# Reshaping a nanobody against GlpE

A methionine sits in a loop of our target, with three acidic residues just before it and a proline just after. What should a binder offer to a greasy side chain in such charged company? The target is the thiosulfate sulfurtransferase GlpE from Alteromonadaceae, and the binder is a 122-residue nanobody.

Target sequence: MTQFQHIDVEQTKKMVETQTAVVVDIRDEASFCAGHIPGSLHFHNRSMQDFLQEYDEDMPLIVTCYHGISSQPAAQYFTEQGYTTVYSMDGGFTHWQTMYPEMVAQGE

Starting nanobody: QVQLQESGGGLVQAGGSLRLSCAASGTISNIGLSGWYRQAPGKEREFVATIRGRRRIKYADSVKGRFTISRDNAKNTVYLQMNSLKPEDTAVYYCAVDGTVRPVSDERFDYWGQGTQVTVSS

Modelled complex:
Amino acid sequence: MTQFQHIDVEQTKKMVETQTAVVVDIRDEASFCAGHIPGSLHFHNRSMQDFLQEYDEDMPLIVTCYHGISSQPAAQYFTEQGYTTVYSMDGGFTHWQTMYPEMVAQGE
Amino acid sequence: QVQLQESGGGLVQAGGSLRLSCAASGTISNIGLSGWYRQAPGKEREFVATIRGRRRIKYADSVKGRFTISRDNAKNTVYLQMNSLKPEDTAVYYCAVDGTVRPVSDERFDYWGQGTQVTVSS
């Protein structure tokens, strides 16, 4: 059975722009504040129980790391917690920043 | 743009049942929060029921135990099963959806239907 899915930066951009999925950024705080996909939720050293209470299981998630590697086991973890539509973004934030430097937010 | 069309209203005797449907169409990518509101003549629109996801359901006290909200994500349709109807339930019923991904605490609605009339006679 399919667990998590892969998604590239182009499809991520479409889903972010249409607000049909939310990006979950698992990088450390300094990296997130330096630059992240607009509207991203920062999930680093945070309780999954608190996340589940705030964000419903039907909400589509795009898990993002630096390069698209550690986001894969993280996406699987979200799927195992009950999220029904979970993606890992190939290339990570590094590829996103290269392709869409104008779509990068700072702070939070 | 999301467009909402309610159906299933009509005239029913007290004690009867109706099932309302609200079909969402247009450029739809996600519906997280859906709800039903009603407005009787001369009154403000009032909350009836909301549903978010599979488990987060709320009802107005006046309809608890009689009405059931549900959702079919494959059809982008939300339903309101209304049982044990009373004349006080007479109103135009409106559906509403958020149309975007949001946290559970954000219960705003961006899209509203045109309404369907429910009339309960004694």
């Amino acid at each position: 059975m399919t667990q998590f899915q892969h998604i590239d930066v182009e499809q991520t951009k479409k889903m972010v722009e249409t607000q049909t999925a939310v990006v979950v950024d698992i990088r450390d705080e300094a990296s997130f504040c330096a630059g992240h996909i607009p509207g991203s939720l920062h999930f680093h050293n945070r309780s999954m129980q608190d996340f589940l209470q705030e964000y419903d299981e039907d909400m589509p998630l795009i898990v993002t790391c630096y390069h698209g590697i550690s986001s894969q086991p993280a996406a699987q973890y979200f799927t195992e917690q009950g999220y029904t539509t979970v993606y890992s973004m190939d290339g990570g934030f590094t590829h996103w920043q290269t392709m869409y430097p104008e779509m990068v937010a700072q702070g939070e | 743009q999301v467009q909402l069309q309610e159906s299933g209203g009509g005239l029913v005797q007290a004690g009867g049942s109706l099932r309302l449907s609200c079909a969402a169409s247009g450029t739809i990518s996600n519906i997280g929060l859906s709800g039903w509101y009603r407005q009787a003549p001369g009154k403000e629109r009032e909350f009836v029921a909301t549903i978010r996801g599979r488990r987060r359901i709320k009802y107005a006290d006046s309809v608890k135990g009689r009405f059931t909200i549900s959702r079919d994500n494959a059809k982008n349709t939300v339903y309101l099963q209304m049982n044990s109807l009373k004349p006080e339930d007479t109103a135009v019923y409106y559906c509403a959806v958020d149309g975007t991904v949001r946290p559970v605490s954000d219960e705003r609605f961006d899209y509203w239907g045109q309404g369907t009339q429910v009339t309960v006679s004694s």

Every structure and binding outcome here is computed, and none has been checked by experiment. A script chooses the mutations, and each mutant is compared with the parent sequence, meaning the best design so far. Numbering runs sequentially along each chain and follows no antibody scheme.

## Leu52

Suppose we drop the mutant with leucine in place of Arg52. Would we miss a better binder? No, predicted binding declines. In the parent sequence, this CDR2 arginine lies against the target's Asp56. The mutant cannot be placed reliably, but leucine plausibly suffers from having no positive charge to offer that carboxylate. Arg52 stays.

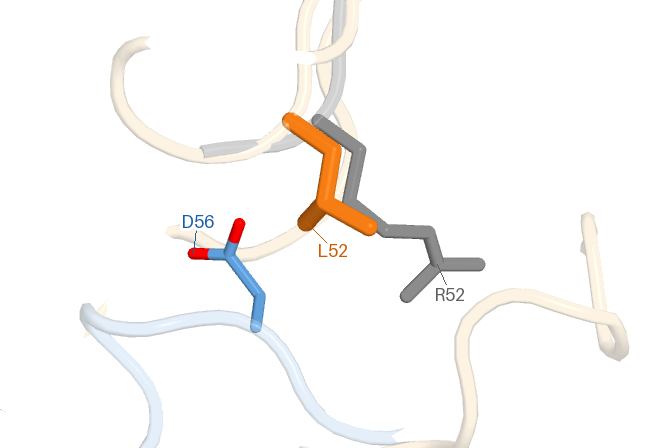
Leucine in place of Arg52 beside target Asp56, with the old side chain gray, the new one orange and target residues blue. The close-ups each come from a single predicted structure, whose polar contacts are dashed; the text follows the consensus of the predictions, so the two can differ.

## Lys100

Is lysine in place of Thr100 a neutral change? No, it is predicted to be detrimental. This CDR3 threonine rests against target Gln19, whereas lysine makes a backbone hydrogen bond to it. The binder's Ile31 and Val101 also gain contacts, with target Pro60 and Val22 respectively, so the contacts do not readily explain the decline. We keep threonine.

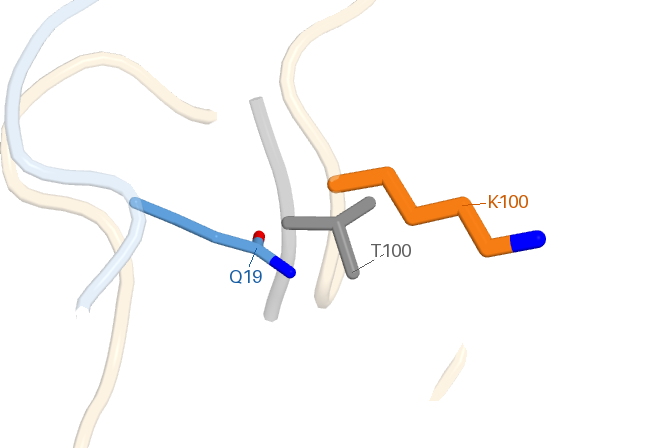
Lysine in place of Thr100 near target Gln19, with the old binder laid onto the new pose.

## Gly29, Asp53 and His54

Does binding improve with glycine in place of Ser29, aspartate in place of Gly53 and histidine in place of Arg54? No, it is predicted to be far worse, and no dependable pose emerges. In the parent sequence, which we keep, CDR1's Ser29 grazes target Thr18 and Thr20, while CDR2's Arg54 hydrogen-bonds to the backbone of target Gly82. Gly53 lies near target Asp56 and Asp58, so an aspartate there may be repelled, though its effect is not isolated.

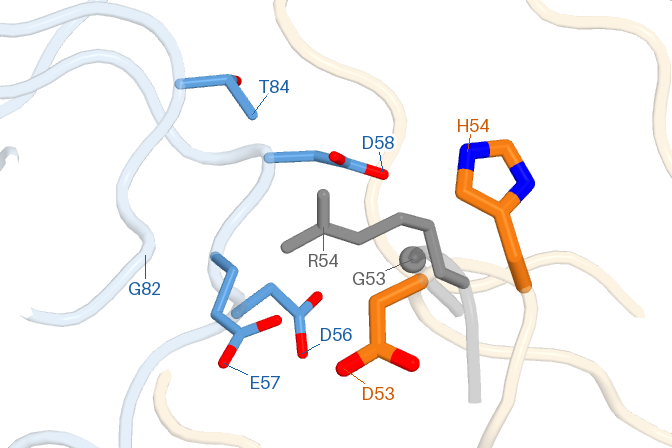
Aspartate in place of Gly53 and histidine in place of Arg54, with target Asp56, Glu57, Asp58 and Gly82.

## Glu29, Tyr54, Tyr55 and Leu101

Is binding lost with glutamate in place of Ser29, tyrosines in place of Arg54 and Arg55, and leucine in place of Val101? Yes, predicted binding falls steeply, and the mutant is discarded. Arg55 in CDR2 normally forms a salt bridge with target Glu57, and Val101 in CDR3 nestles among target Gln19, Thr20, Ala21 and Met59. The new contacts are uncertain, but removing two positive charges while adding a negative one probably suits this acidic surface poorly.

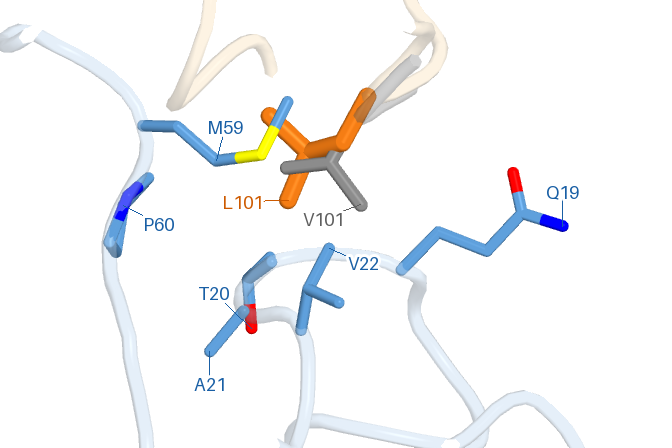
Leucine in place of Val101, with target Gln19 through Val22, Met59 and Pro60.

## Val30, Asn52, Gln54 and Lys104

What is the net effect of valine in place of Asn30, asparagine in place of Arg52, glutamine in place of Arg54 and lysine in place of Val104? A large predicted loss, so the parent sequence stands. Its Val104, in CDR3, lies along target Glu54, Tyr55 and Asp56, pairing backbones with the glutamate. Disturbing that fit could hurt, as could losing two arginines, but there is no trustworthy pose to consult.

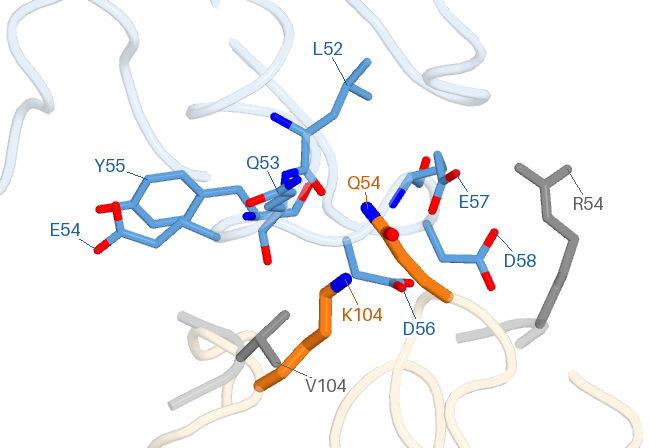
Glutamine in place of Arg54 and lysine in place of Val104, laid onto the earlier pose beside target Leu52 through Asp58.

## Gln54, Asn55, Lys56 and Trp104

Would we miss a better binder by passing over glutamine in place of Arg54, asparagine in place of Arg55, lysine in place of Arg56 and tryptophan in place of Val104? No, modelled binding is far weaker and the placement doubtful. In the parent sequence, CDR2's Arg56 forms salt bridges with target Asp56 and Glu57 and hydrogen-bonds to the backbone of target Leu52 and Gln53. Lysine keeps the charge but lacks arginine's broad array of donors, one possible cause among several.

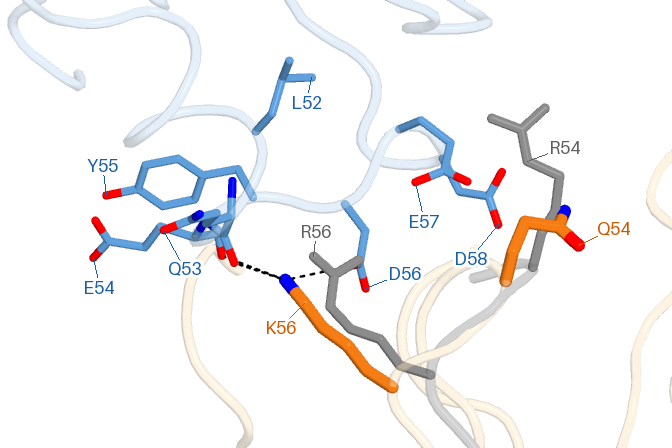
Lysine in place of Arg56 and glutamine in place of Arg54, with target Leu52 through Asp58.

## Tyr30

Is tyrosine in place of Asn30 neutral for binding? No, it is predicted to be beneficial. The CDR1 asparagine only brushes target Pro60, while tyrosine lies across target Asp58, Met59 and Pro60. The binder's Arg54 also gains a salt bridge with that aspartate. An aromatic ring offers a broad face to methionine and proline, which likely explains the gain. This mutant becomes the parent sequence.

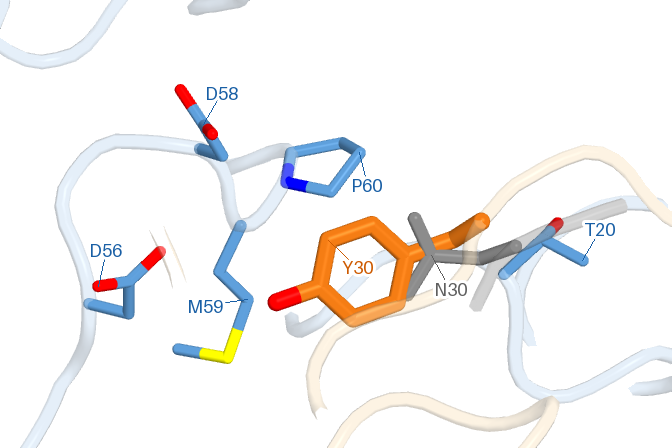
Tyrosine in place of Asn30, with target Asp58, Met59 and Pro60.

## Asp29, Lys30, Asn52 and Tyr53

Do we improve binding with aspartate in place of Ser29, lysine in place of Tyr30, asparagine in place of Arg52 and tyrosine in place of Gly53? No, the prediction is far worse, with no convincing pose. The mutant gives up the Tyr30 ring and the charge beside target Asp56, adds bulk near the acidic loop, and alters a serine now resting on target Thr20. Any of these could contribute, and none is kept.

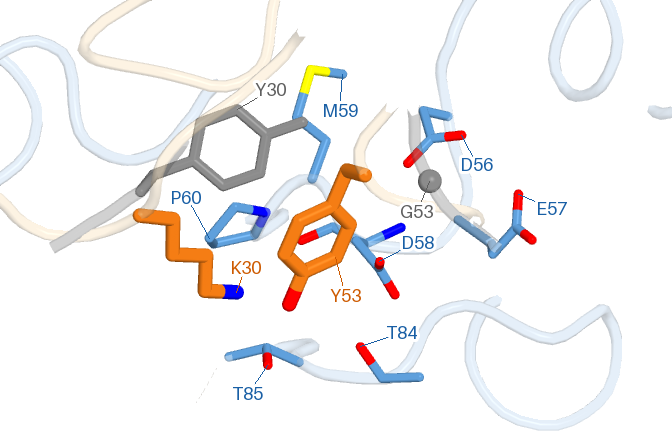
Lysine in place of Tyr30 and tyrosine in place of Gly53, laid onto the earlier pose near target Asp56 through Pro60.

## His54, Lys102 and Arg103

Is binding lost with histidine in place of Arg54, lysine in place of Arg102 and arginine in place of Pro103? No, it is predicted to be preserved. Histidine forfeits the salt bridge to target Asp58. In CDR3, Arg103 keeps proline's contacts with target Glu54 and Tyr55 and adds a salt bridge to the glutamate, while either residue at 102 merely skims target Met59. The bridges may offset each other, and the parent sequence stays.

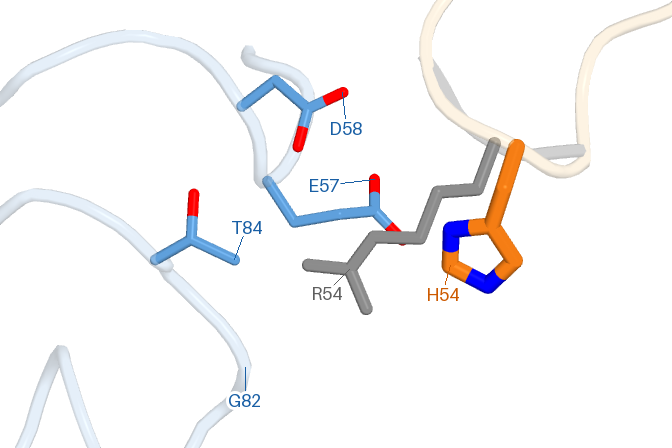
Histidine in place of Arg54, with target Glu57, Asp58, Gly82 and Thr84.

## Arg30, Pro101 and Lys105

What is the net result of arginine in place of Tyr30, proline in place of Val101 and lysine in place of Ser105? A loss in computed binding, so we leave them behind. Arg30 misses target Met59. Proline, which has no amide hydrogen, lacks valine's backbone bond to target Gln19, and Lys105 in CDR3 loses serine's hydrogen bond to target Glu54. The binder's Arg54, Arg55 and Arg56 also shed salt bridges, although Arg52 gains one. Extra positive charge is apparently not enough.

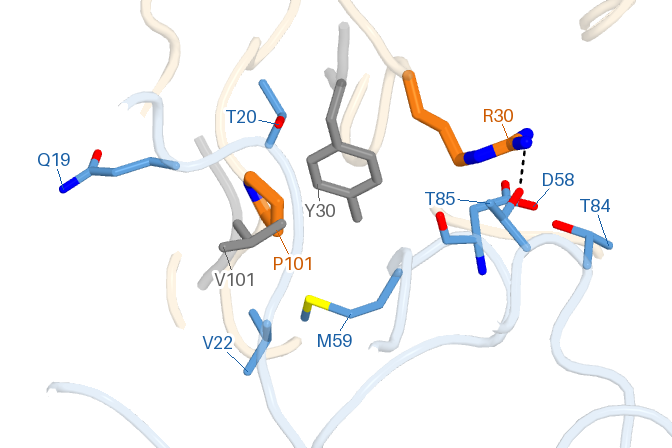
Proline in place of Val101 and arginine in place of Tyr30, with target Gln19, Thr20, Val22, Asp58 and Met59.

## Tyr52, Phe101 and Ile103

Suppose we set aside tyrosine in place of Arg52, phenylalanine in place of Val101 and isoleucine in place of Pro103. Would a better binder slip past? No, expected binding drops sharply, and the mutant has no reliable placement. The original residues meet target Asp56, the patch around Met59, and Glu54 with Tyr55, respectively. Losing Arg52 is already unfavorable with leucine, but the CDR3 mutations may share the blame.

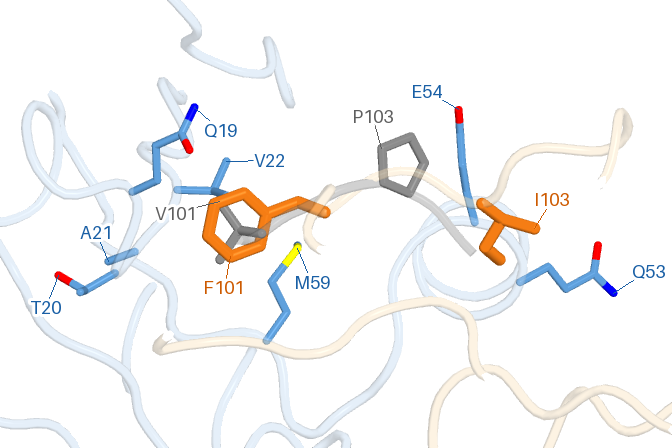
Phenylalanine in place of Val101 and isoleucine in place of Pro103, with target Gln19 through Val22, Glu54 and Met59.

## Arg29, Tyr54, Phe101 and Gln103

Is it neutral to put arginine in place of Ser29, tyrosine in place of Arg54, phenylalanine in place of Val101 and glutamine in place of Pro103? No, predicted binding worsens, and the set is dropped. Arg29 still meets target Thr20, while Tyr54 trades the salt bridge with target Asp58 for packing and a hydrogen bond to target Thr84. Phe101 touches more of the target but loses the backbone bond to its Gln19, and Gln103 lets go of target Glu54. Wider contact may not repay the lost polar bonds.

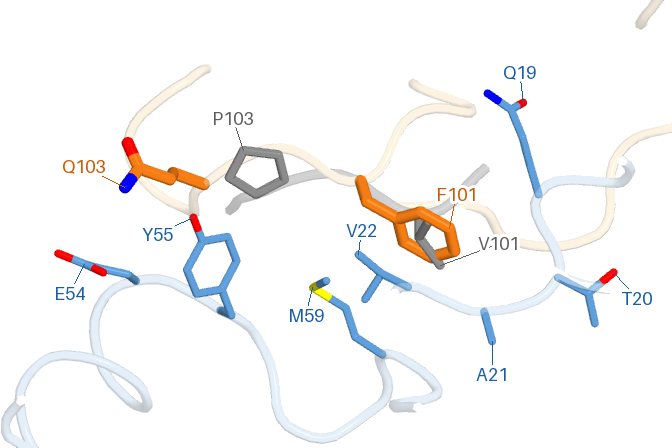
Phenylalanine in place of Val101 and glutamine in place of Pro103, with target Gln19 through Val22, Glu54, Tyr55 and Met59.

## His54, Thr99, Lys102 and Arg103

Does binding improve with histidine in place of Arg54, threonine in place of Gly99, lysine in place of Arg102 and arginine in place of Pro103? Yes, in the prediction it does, and all four enter the parent sequence. Arg103 hydrogen-bonds to target Tyr55, and Tyr30 to target Asp56, although binder positions 54 and 56 lose salt bridges to target Asp58 and Asp56, respectively.

The same set without Thr99 is roughly neutral, so threonine makes the difference in this background. It only grazes target Gln19 and Thr20, and may instead act by steadying CDR3, where glycine allows more motion.

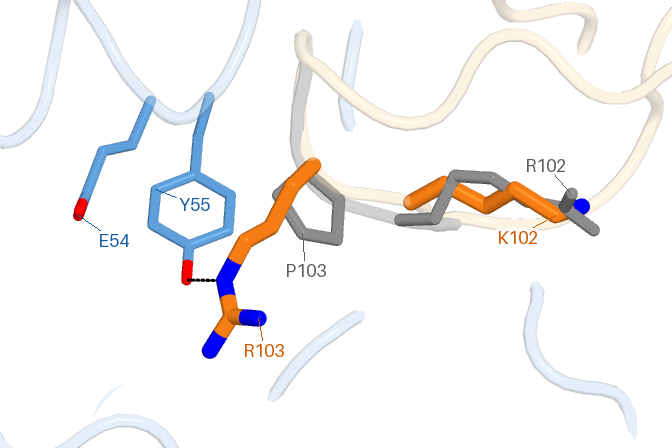
Arginine in place of Pro103 and lysine in place of Arg102, with target Glu54 and Tyr55.

## Asn30

Is binding lost with asparagine in place of Tyr30? Yes, modelled binding declines greatly. Tyrosine's hydrogen bond to target Asp56 and its spread over Asp58, Met59 and Pro60 shrink to glancing contacts. Binder framework residue Asn73 also loses a hydrogen bond to target Asp58, and Arg56's restored bridge to target Asp56 does not compensate. This single reversal isolates the value of tyrosine, which we keep.

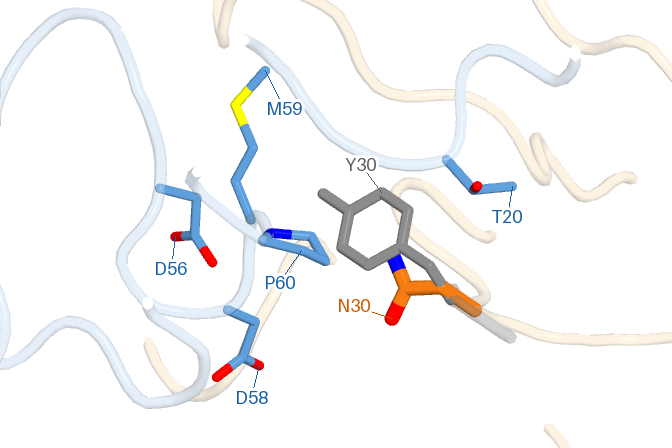
Asparagine in place of Tyr30, with target Asp56, Asp58, Met59 and Pro60.

## Asn30, Arg54 and Pro103

What is the net effect of asparagine in place of Tyr30, arginine in place of His54 and proline in place of Arg103? A large predicted loss, leaving the parent sequence unchanged. Asn30 holds only target Pro60, Arg54 scarcely reaches target Asp58, and Pro103 touches target Tyr55 without a hydrogen bond. The two added reversals evidently cannot make up for the missing ring.

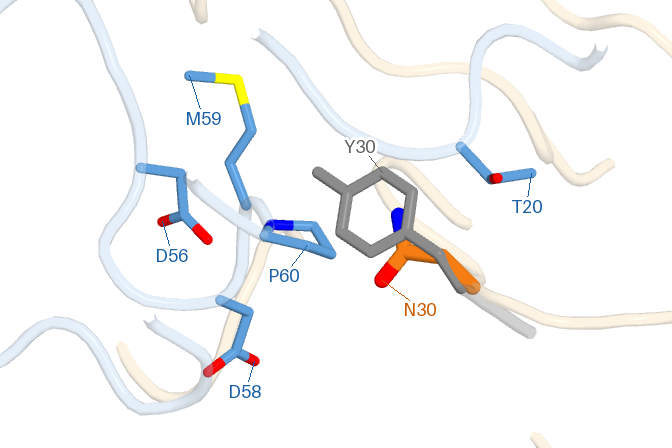
Asparagine in place of Tyr30, with target Thr20, Asp56, Asp58, Met59 and Pro60.

## Ala30, Ser53, Val56 and Val100

Would we overlook a better binder by dropping alanine in place of Tyr30, serine in place of Gly53, and valines in place of Arg56 and Thr100? No, computed binding is far poorer, and no credible pose appears. Alanine is presumably too small to cover target Met59 and Pro60, and valine cannot reproduce Arg56's salt bridge with target Glu57. The subtler mutations, beside target Asp58 and Gln19, cannot be judged separately.

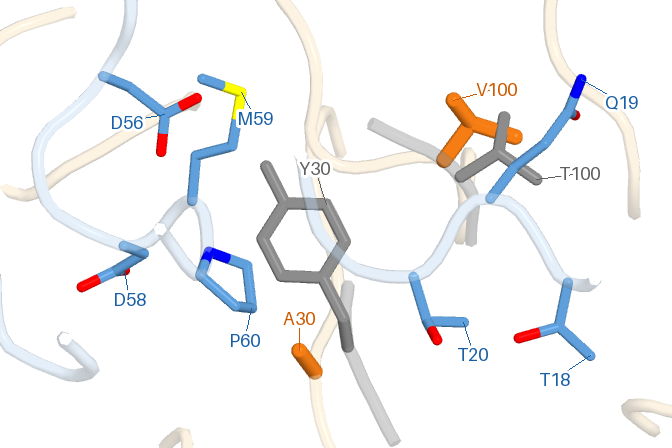
Alanine in place of Tyr30 and valine in place of Thr100, laid onto the earlier pose near target Gln19, Asp58, Met59 and Pro60.

## Leu31, Arg33 and Thr57

Are leucine in place of Ile31, arginine in place of Leu33 and threonine in place of Ile57 neutral together? No, they are predicted to help, and they join the parent sequence. None of the old residues holds the target steadily. In CDR1, Leu31 now brushes target Asp58, while Arg33, like CDR2's Thr57, makes no lasting contact.

Elsewhere, His54 gains packing and a backbone hydrogen bond with target Glu57, but the binder's Tyr30 and Asn73 lose hydrogen bonds and Arg55 loses its salt bridge. The contacts leave the gain unexplained; loop shape or longer-range attraction might contribute.

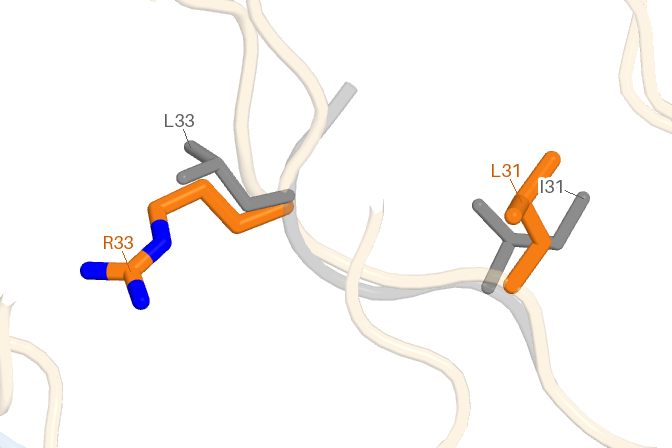
Leucine in place of Ile31 and arginine in place of Leu33, with no target residue close enough to draw.

## Arg32

Does arginine in place of Gly32 improve binding? No, it makes predicted binding worse. This CDR1 glycine lightly touches target Asp58, yet arginine finds no steady partner. His54 loses its backbone bond to target Glu57, though Val101 and Val104 gain packing on target Gln19 and Tyr55. Perhaps a large side chain shifts the neighboring loops. Glycine stays.

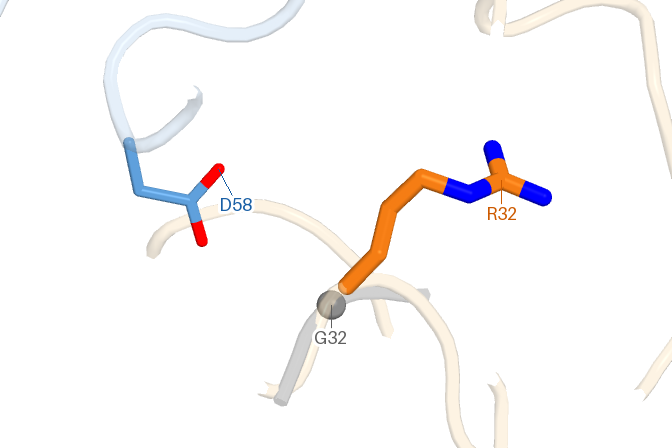
Arginine in place of Gly32, with target Asp58.

## Ile101

Is binding lost with isoleucine in place of Val101? Yes, the predicted decline is large, and valine stays. Both residues pair backbones with target Gln19 and sit against target Thr20, Ala21, Val22 and Met59. The differences lie elsewhere: His54 and Val104 lose backbone bonds to target Glu57 and Glu54, respectively, and Arg103 loses its packing on target Tyr55. One extra carbon may be enough to nudge the rest of the interface out of position.

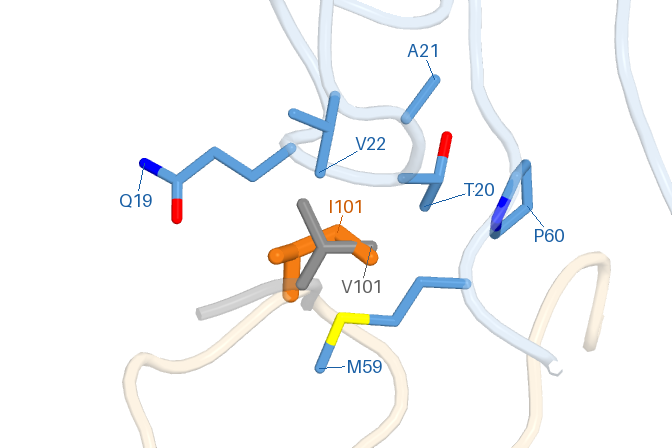
Isoleucine in place of Val101, with target Gln19 through Val22, Met59 and Pro60.

## The resulting nanobody

The best design overall carries Tyr30, Leu31, Arg33, His54, Thr57, Thr99, Lys102 and Arg103. It is predicted to bind far better than the starting nanobody, with moderate confidence in the modelled interface.

Final sequence: QVQLQESGGGLVQAGGSLRLSCAASGTISYLGRSGWYRQAPGKEREFVATIRGHRRTKYADSVKGRFTISRDNAKNTVYLQMNSLKPEDTAVYYCAVDTTVKRVSDERFDYWGQGTQVTVSS

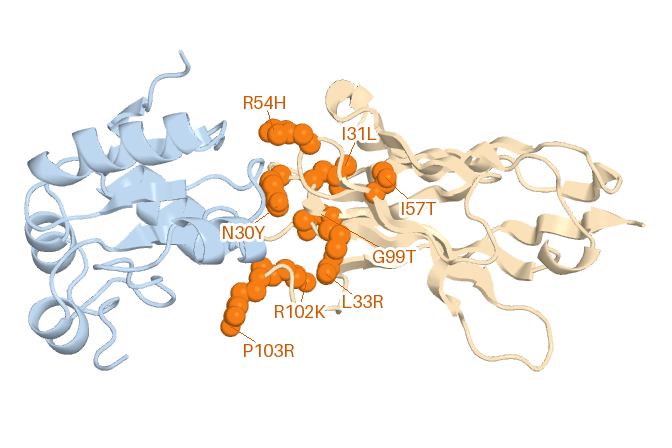
The whole final complex, with the target pale blue, the binder pale orange and side chains that differ from the start as orange spheres.

## What does this target want?

The predictions favor tyrosine at binder position 30, covering target Asp58, Met59 and Pro60, and a compact valine at 101, meeting the same methionine and pairing backbones with target Gln19. Around these they favor positive partners for the acidic loop: Arg52 for target Asp56, Arg56 for target Asp56 and Glu57, and framework Arg71, never varied here, for target Asp58. Position 54 can manage with histidine.

In CDR3, the favored design sets Thr100 against target Gln19, Arg103 against target Tyr55, and Val104 and Ser105 in hydrogen bonds with target Glu54, with threonine preferred to glycine at 99. The predictions discourage removing the ring at 30, enlarging Val101 or stripping CDR2 of several arginines, though that evidence comes from combined mutations. They also discourage adding positive charge indiscriminately, as at 32 or 100, where it finds no acidic partner.